Side-chain substitutions in a minibinder against a fungal HMG box protein

The site on this fungal HMG box domain-containing protein mixes aromatic side chains and glycine-exposed backbone with lysines and arginines. A binder must cover the nonpolar surface while leaving the nearby polar groups with partners or access to water. All structures and binding effects described here come from computation, and none has been measured.

Target sequence: MPPKEAKRRTQRRKKDPNAPKRGLSAYMFFANENRDIVKAENPNITFGQVGKVLGEKWKALTAEEKEPYEAKAKADKKRYESEKELYMATQVHADDEEEEK

Starting binder, 77 residues: GILDAIFDDIDELEKNATDPESYKKLLRVMEKYKDFLERELERRRGSGSDDEDEIDMMEAAKDDFEDFEEEIREKIN

Structure prediction before any mutation:
């Protein structure tokens, strides 16, 4: 019968507003830059069609054409890792107090 | 793939959305798909060598859902 109760798999840890945001991927940089262009070229395009067109355009790019976006994603990943180290140092401070007591 | 199927479902629901209740149904379905994508992303990030383009496209889809949901809410109000 129904395994209806699996929905409580929500991840509680993402409630901390101070947690650093994950870095954007190369595709996300590409999509952000090209979404408005696709909409302007196709005024009646649907939401789902925009998503499909952007995905197809990304997959059609050569490795060379993806390189600027990969560079942006790599830089953003370094930003995330730096922020995560600082955040974890703060959390270790709080966790140490709990562990001691 | 999975994203194409999700996009098709959203497009079909939007095509049929003509009143506040149908827009509210669309919002509910989009929220369910965002939850599914978040769970799938968590699973795939743990595996390490999955198709990174698919993962990236799922991340982008979640952001696009947020923007689209705002547009849909304006149609209800």
């Amino acid at each position: 019968m129904p395994p209806k109760e699996a929905k409580r798999r929500t991840q509680r840890r993402k409630k901390d507003p101070n947690a650093p945001k994950r870095g954007l991927s190369a595709y996300m940089f590409f999509a952000n830059e090209n979404r408005d262009i696709v909409k302007a070229e196709n005024p009646n395009i649907t939401f789902g069609q925009v998503g499909k067109v952007l995905g197809e355009k990304w997959k059609a790019l050569t490795a060379e054409e993806k390189e600027p976006y990969e560079a942006k994603a790599k830089a953003d990943k370094k930003r995330y890792e730096s922020e995560k180290e600082l955040y974890m140092a703060t959390q270790v401070h709080a966790d140490d107090e709990e562990e001691e007591k | 793939g999975i994203l194409d199927a999700i996009f098709d479902d959203i497009d079909e629901l939007e095509k049929n959305a003509t009143d506040p209740e149908s827009y509210k149904k669309l919002l509910r379905v989009m929220e369910k798909y965002k939850d599914f994508l978040e769970r799938e992303l968590e699973r795939r990030r743990g595996s390490g060598s999955d198709d990174e383009d698919e993962i990236d496209m799922m991340e982008a889809a979640k952001d696009d859902f947020e923007d689209f949901e705002e547009e849909i809410r304006e149609k209800i109000n």

The binder meets the target mainly through its first and third helices. Substitutions are always in the binder, and each design is compared with the parent sequence, the best one so far.

The first design changes Phe7 to Tyr and Asp64 to Met. Phe7, in helix 1, lies against target Phe47, Gly48, Gly51 and Lys52, while Asp64, in helix 3, touches target Phe47 and pairs with Arg35. Predicted affinity is essentially unchanged, and the parent stays. Tyr7 keeps the same neighbors and Met64 meets target Phe47 and Leu54. Binder Asp67 takes over the salt bridge, which may offset the loss of Asp64.

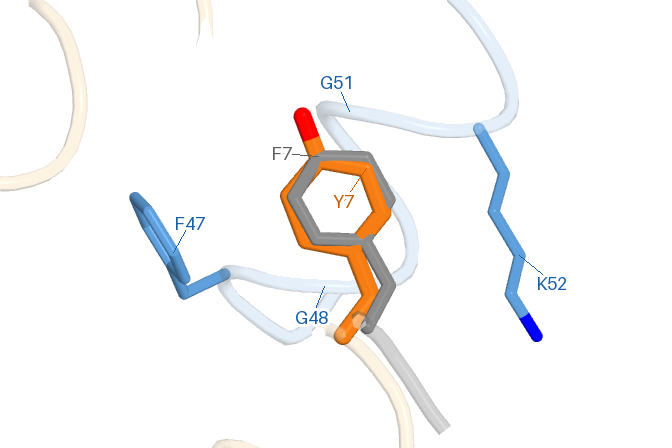
Phe7 to Tyr beside target Phe47, Gly48, Gly51 and Lys52, with the old side chain gray, the new one orange and target residues blue. These views use one predicted model apiece and draw its polar contacts as dashes; the discussion ignores those that don't recur across predictions.

The next design combines Asp11 to Glu, Arg45 to Lys, Asp53 to Met and Met57 to Gln. Asp11 hydrogen-bonds to target Thr46 and the backbone of Gly48 and Gln49, and Arg45 sits by target Arg22. Asp53 bonds to target Trp58 and Lys66, and Met57 covers target Tyr27, Gly55, Trp58 and Lys59. The design ranks far lower and is dropped. It has no reliable modelled pose, but lengthening Asp11 or making position 57 polar could disrupt the fit.

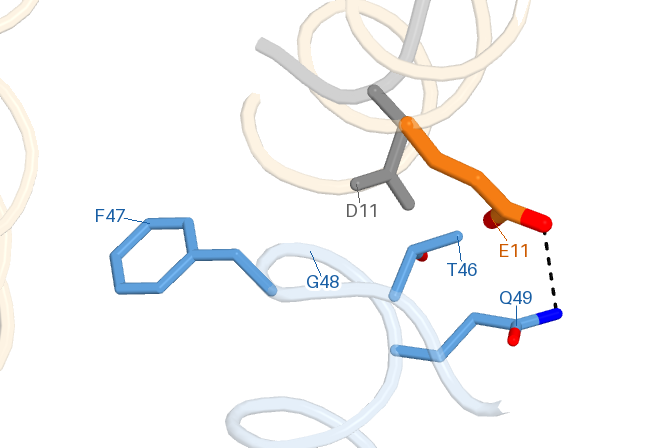
Asp11 to Glu with target Thr46, Phe47, Gly48 and Gln49.

Phe7 to Tyr and Asp64 to Met return alongside Asp4 to Asn and Ala60 to Tyr. Asp4 touches target Lys52, and Ala60 touches target Tyr27. Predicted affinity increases, and this becomes the parent sequence. Asn4 keeps its contact, Met64 covers target Phe47, Val50 and Gly51, and Tyr60 reaches target Met28 and hydrogen-bonds to Asn32, Arg35 and the Ala31 backbone. Since the returning pair was neutral alone, position 4 or 60 probably contributes.

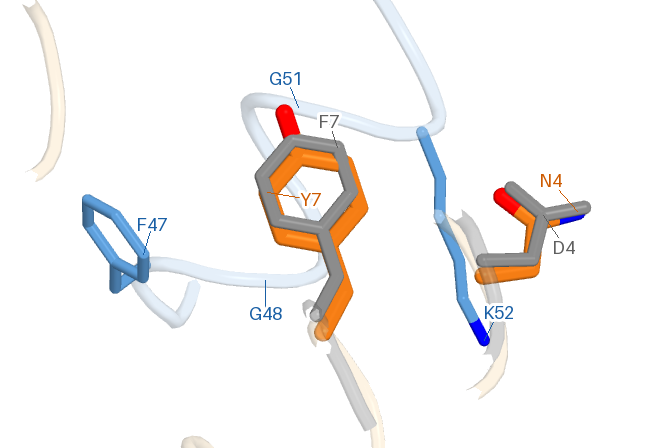
Phe7 to Tyr and Asp4 to Asn with target Phe47, Gly48, Gly51 and Lys52.

Helix 3 next receives Asp53 to Leu, Asp56 to Ser and Glu66 to Asp. The two original aspartates hydrogen-bond to target Trp58 and Ser25, respectively, while Glu66 has no stable contact. This design ranks higher and is carried forward. Ser56 preserves its hydrogen bond, and Leu53 rests on target Tyr27, Trp58 and Lys59, partly replacing contacts of binder Met57. Leucine plausibly suits this aromatic patch better than a carboxylate, which is costly to strip of water.

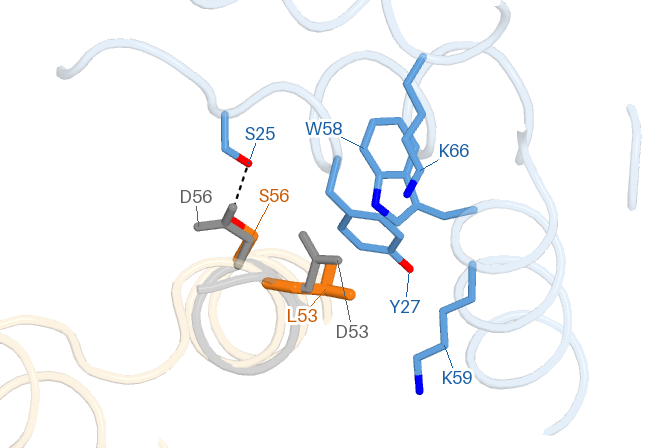
Asp56 to Ser and Asp53 to Leu with target Ser25, Tyr27, Trp58 and Lys59.

Ser56 to Val and Phe65 to Pro alter residues that contact target Ser25 and Phe47, respectively. Predicted affinity decreases sharply, so the parent is kept. Val56 loses the hydrogen bond, and Pro65 touches target Arg35 instead of Phe47. Proline, lacking a backbone NH, may also distort helix 3.

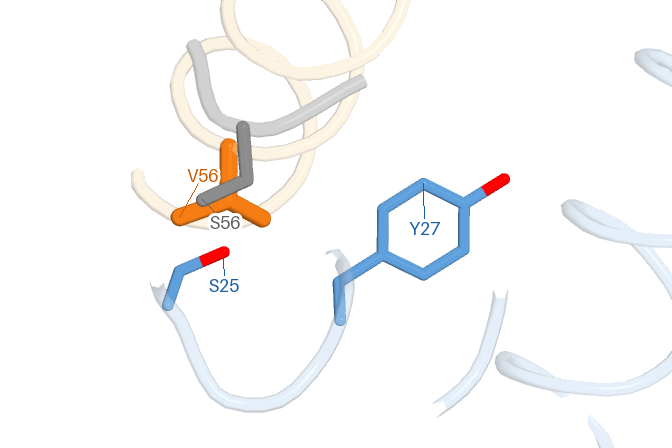
Ser56 to Val with target Ser25 and Tyr27.

Ile10 to Leu and Phe68 to Val change two neighbors of target Phe47. The pair is predicted to be harmless but is not adopted. Both new side chains still reach the ring, suggesting some freedom in nonpolar shape here.

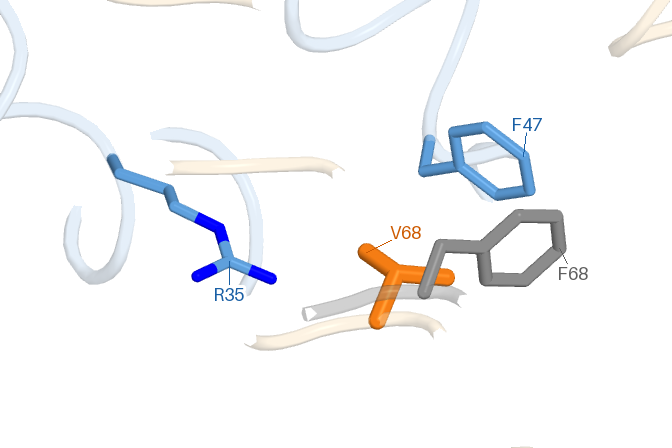
Phe68 to Val with target Arg35 and Phe47.

Another design pairs Tyr60 to Asn with Phe65 to Met. Tyr60 spans target Tyr27, Ala31, Asn32, Arg35 and Leu54, and Phe65 touches target Phe47. Predicted affinity is higher, and both substitutions enter the parent sequence. Asn60 covers less surface but still hydrogen-bonds to target Arg35. Met65 stays against target Phe47, whose backbone gains a hydrogen bond from binder Glu14. The flexible methionine may let the helices settle more closely around that ring.

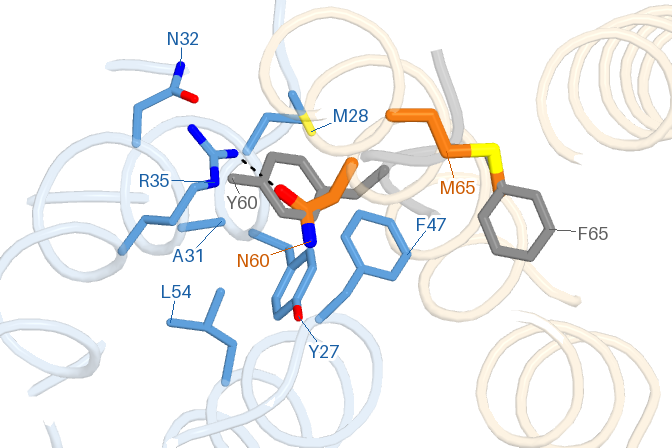
Tyr60 to Asn and Phe65 to Met with target Tyr27, Ala31, Arg35 and Phe47.

Glu14 to Gln and Asn60 to Tyr then replace those hydrogen-bond partners of target Phe47 and Arg35. The design ranks about level, leaving the parent in place. Both bonds survive, and Tyr60 spreads more widely while Met64 loses target Val50 and Gly51. This hints that the preceding gain owed more to Met65 than to Asn60.

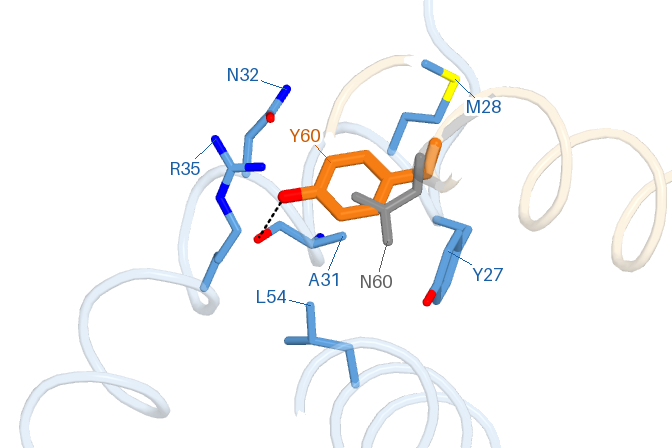
Asn60 to Tyr with target Tyr27, Met28, Ala31 and Arg35.

Arg45 to Asn, Asp63 to Glu, Met64 to Val and Phe68 to Leu come together. Arg45 adjoins target Arg22, Asp63 grazes target Met28 and Arg35, and Met64 and Phe68 flank target Phe47. The set is predicted to be harmful and is discarded. Asn45 nearly loses contact, Glu63 meets target Met28, and Leu68 retains its partner. Val64 falls short of target Val50 and Gly51, and binder Glu14 and Asn60 lose their hydrogen bonds. Valine's short reach and weak helix preference may contribute.

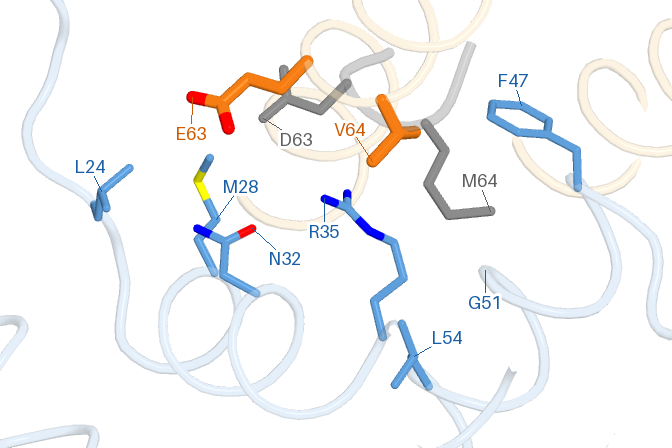
Met64 to Val and Asp63 to Glu with target Met28, Arg35, Phe47 and Gly51.

The following design carries Glu38 to Gln, Met57 to Asp, Asn60 to Glu and Met65 to Lys. Glu38 has no lasting contact, Met57 and Asn60 touch target Tyr27, and Met65 touches target Phe47. Predicted affinity is far lower, and the parent stands. No dependable pose emerges, possibly because three new charges would face aromatic surface.

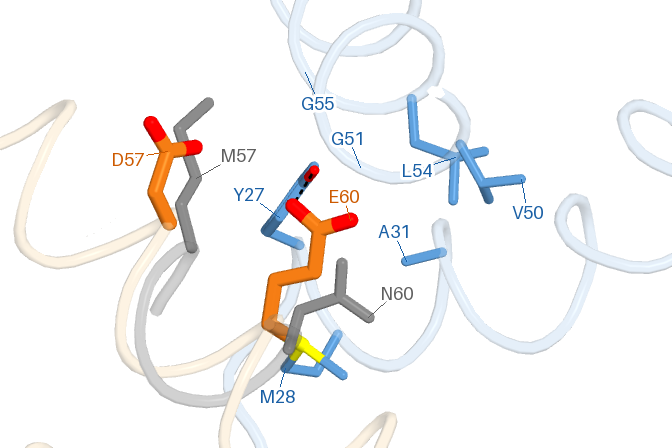
Asn60 to Glu and Met57 to Asp with target Tyr27, Ala31 and Gly55.

Glu14 to Gln and Asn60 to Tyr recur with Glu74 to Arg, at a position without steady target contact. Predicted affinity holds level, and the parent is retained. Gln14 and Tyr60 behave much as before, and Arg74 finds no partner.

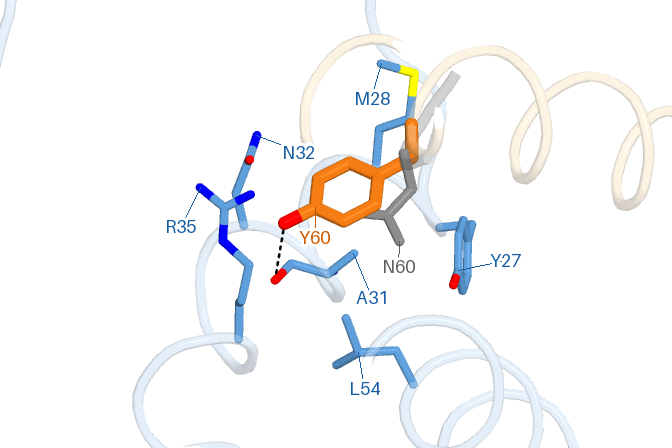
Asn60 to Tyr with target Tyr27, Ala31, Asn32 and Arg35.

The same pair is next joined by Gly46 to Arg in helix 2, where the glycine has no regular partner. The ranking is again similar, and nothing is adopted. Binder Arg46 also stays out of the interface, which may explain why its charge is tolerated.

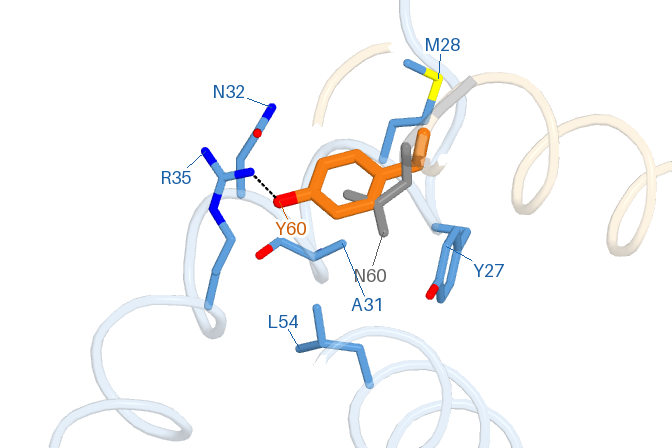
Asn60 to Tyr with target Met28, Ala31, Arg35 and Leu54.

Asp8 to Arg, Glu14 to Lys, Ala61 to Ser and Phe68 to Arg follow. Asp8 forms a salt bridge with target Lys52, and the other three contact target Phe47, Ala61 only faintly. The design ranks lower and is set aside. Ser61 and Arg68 keep their neighbor, but Arg8 and Lys14 disengage. Charge reversal probably matters, since neither can replace an acid facing a lysine or a backbone NH.

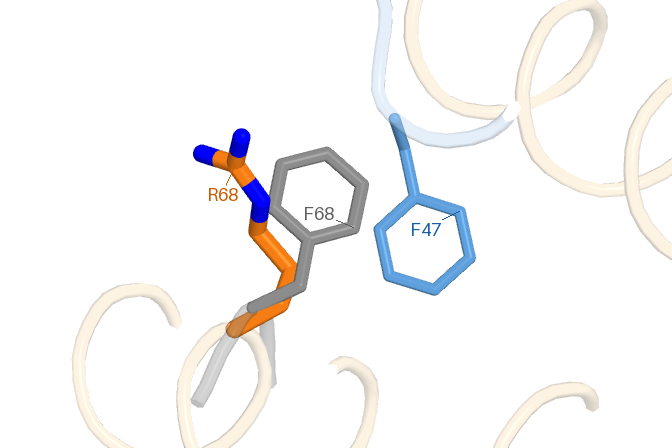
Phe68 to Arg with target Phe47.

A further design makes Asn4 to Trp, Tyr7 to Leu, Asp11 to Phe and Asn60 to Leu. Asn4 and Tyr7 lean on target Lys52, Asp11 bonds to target Thr46 and Gly48, and Asn60 to target Arg35. Predicted affinity decreases greatly, and the parent remains. The binder cannot be placed with confidence. Phe11 and Leu60 cannot form side-chain hydrogen bonds, which is one plausible cause.

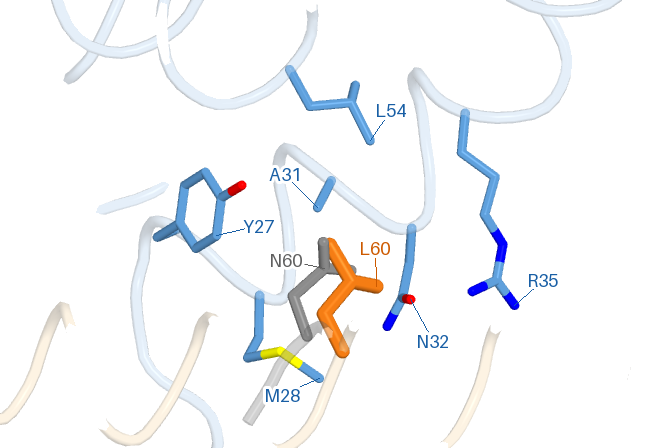
Asn60 to Leu with target Tyr27, Ala31 and Arg35.

Tyr7 to Trp, Asp8 to Asn and Asp11 to Ser alter the face that meets the target between Thr46 and Lys52, while Glu38 to Ser lies outside the interface. This design ranks much lower and is not kept. Trp7 retains its neighbors, but Asn8 trades the salt bridge for a hydrogen bond, and Ser11 holds target Thr46 without reaching Gly48. Loss of the two carboxylates is a likely explanation.

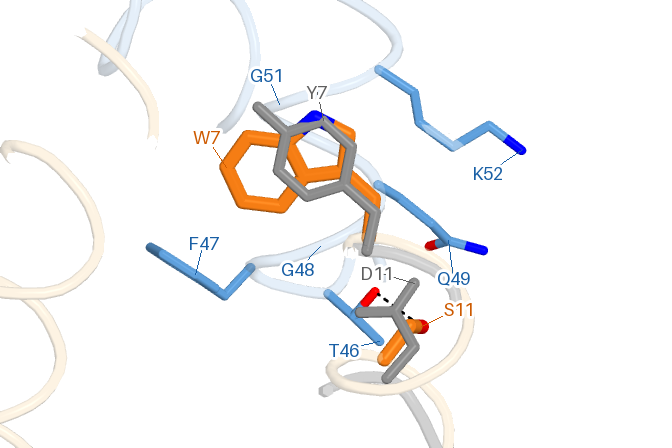
Tyr7 to Trp and Asp11 to Ser with target Thr46, Phe47, Gly48 and Lys52.

Leu53 to Asp is combined with Asn60 to Tyr and Lys62 to Ile. Leu53 covers target Tyr27, Trp58 and Lys59, Asn60 bonds to target Arg35, and Lys62 has no stable contact. Predicted affinity is lower, so the parent is unchanged. Asp53 makes only a hydrogen bond to target Trp58, and Ile62 finds no partner. Because Tyr60 keeps its bond and was tolerated earlier, lost leucine packing is the likeliest cause.

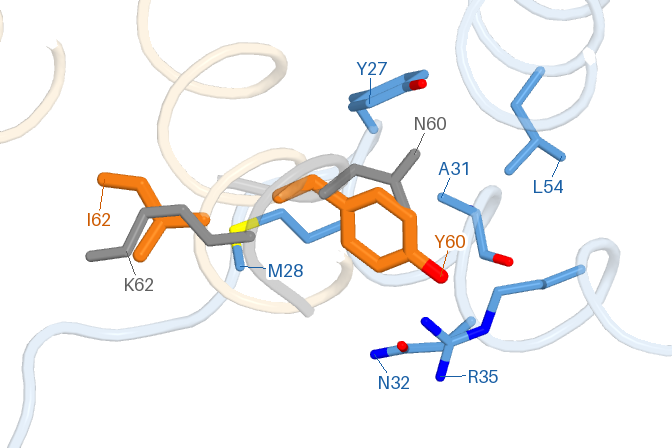
Asn60 to Tyr and Lys62 to Ile with target Tyr27, Met28, Ala31 and Arg35.

The best design overall is the seventh, which ranks far higher than the start and has a confidently predicted interface. It carries Asp4 to Asn, Phe7 to Tyr, Asp53 to Leu, Asp56 to Ser, Ala60 to Asn, Asp64 to Met, Phe65 to Met and Glu66 to Asp.

Final sequence: GILNAIYDDIDELEKNATDPESYKKLLRVMEKYKDFLERELERRRGSGSDDELEISMMENAKDMMDDFEEEIREKIN

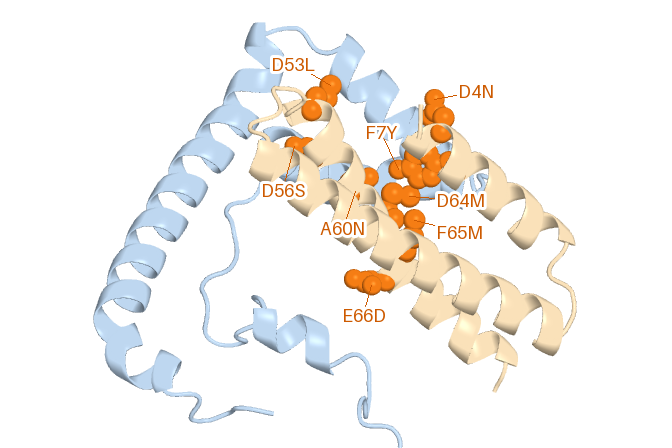
The final complex, with the target pale blue, the binder pale orange and side chains that differ from the start as orange spheres.

The predictions favor covering two aromatic patches, although grouped substitutions leave individual contributions uncertain. Target Phe47 is best surrounded by an aromatic residue at binder position 7, methionines at 64 and 65, and nonpolar side chains at 10 and 68. The patch at target Tyr27 and Trp58 favors binder Leu53 and Met57.

Around these patches, the preferred polar residues are Asp8 for target Lys52, Asp11 for target Thr46 and Gly48, and Ser56 for target Ser25. Glu or Gln at binder position 14 suits the target Phe47 backbone, and Asn or Tyr at 60 suits target Arg35. The predictions disfavor designs that put charges on the aromatic patches, replace Asp8 or Asp11, shorten Met64 to valine, or insert proline into helix 3.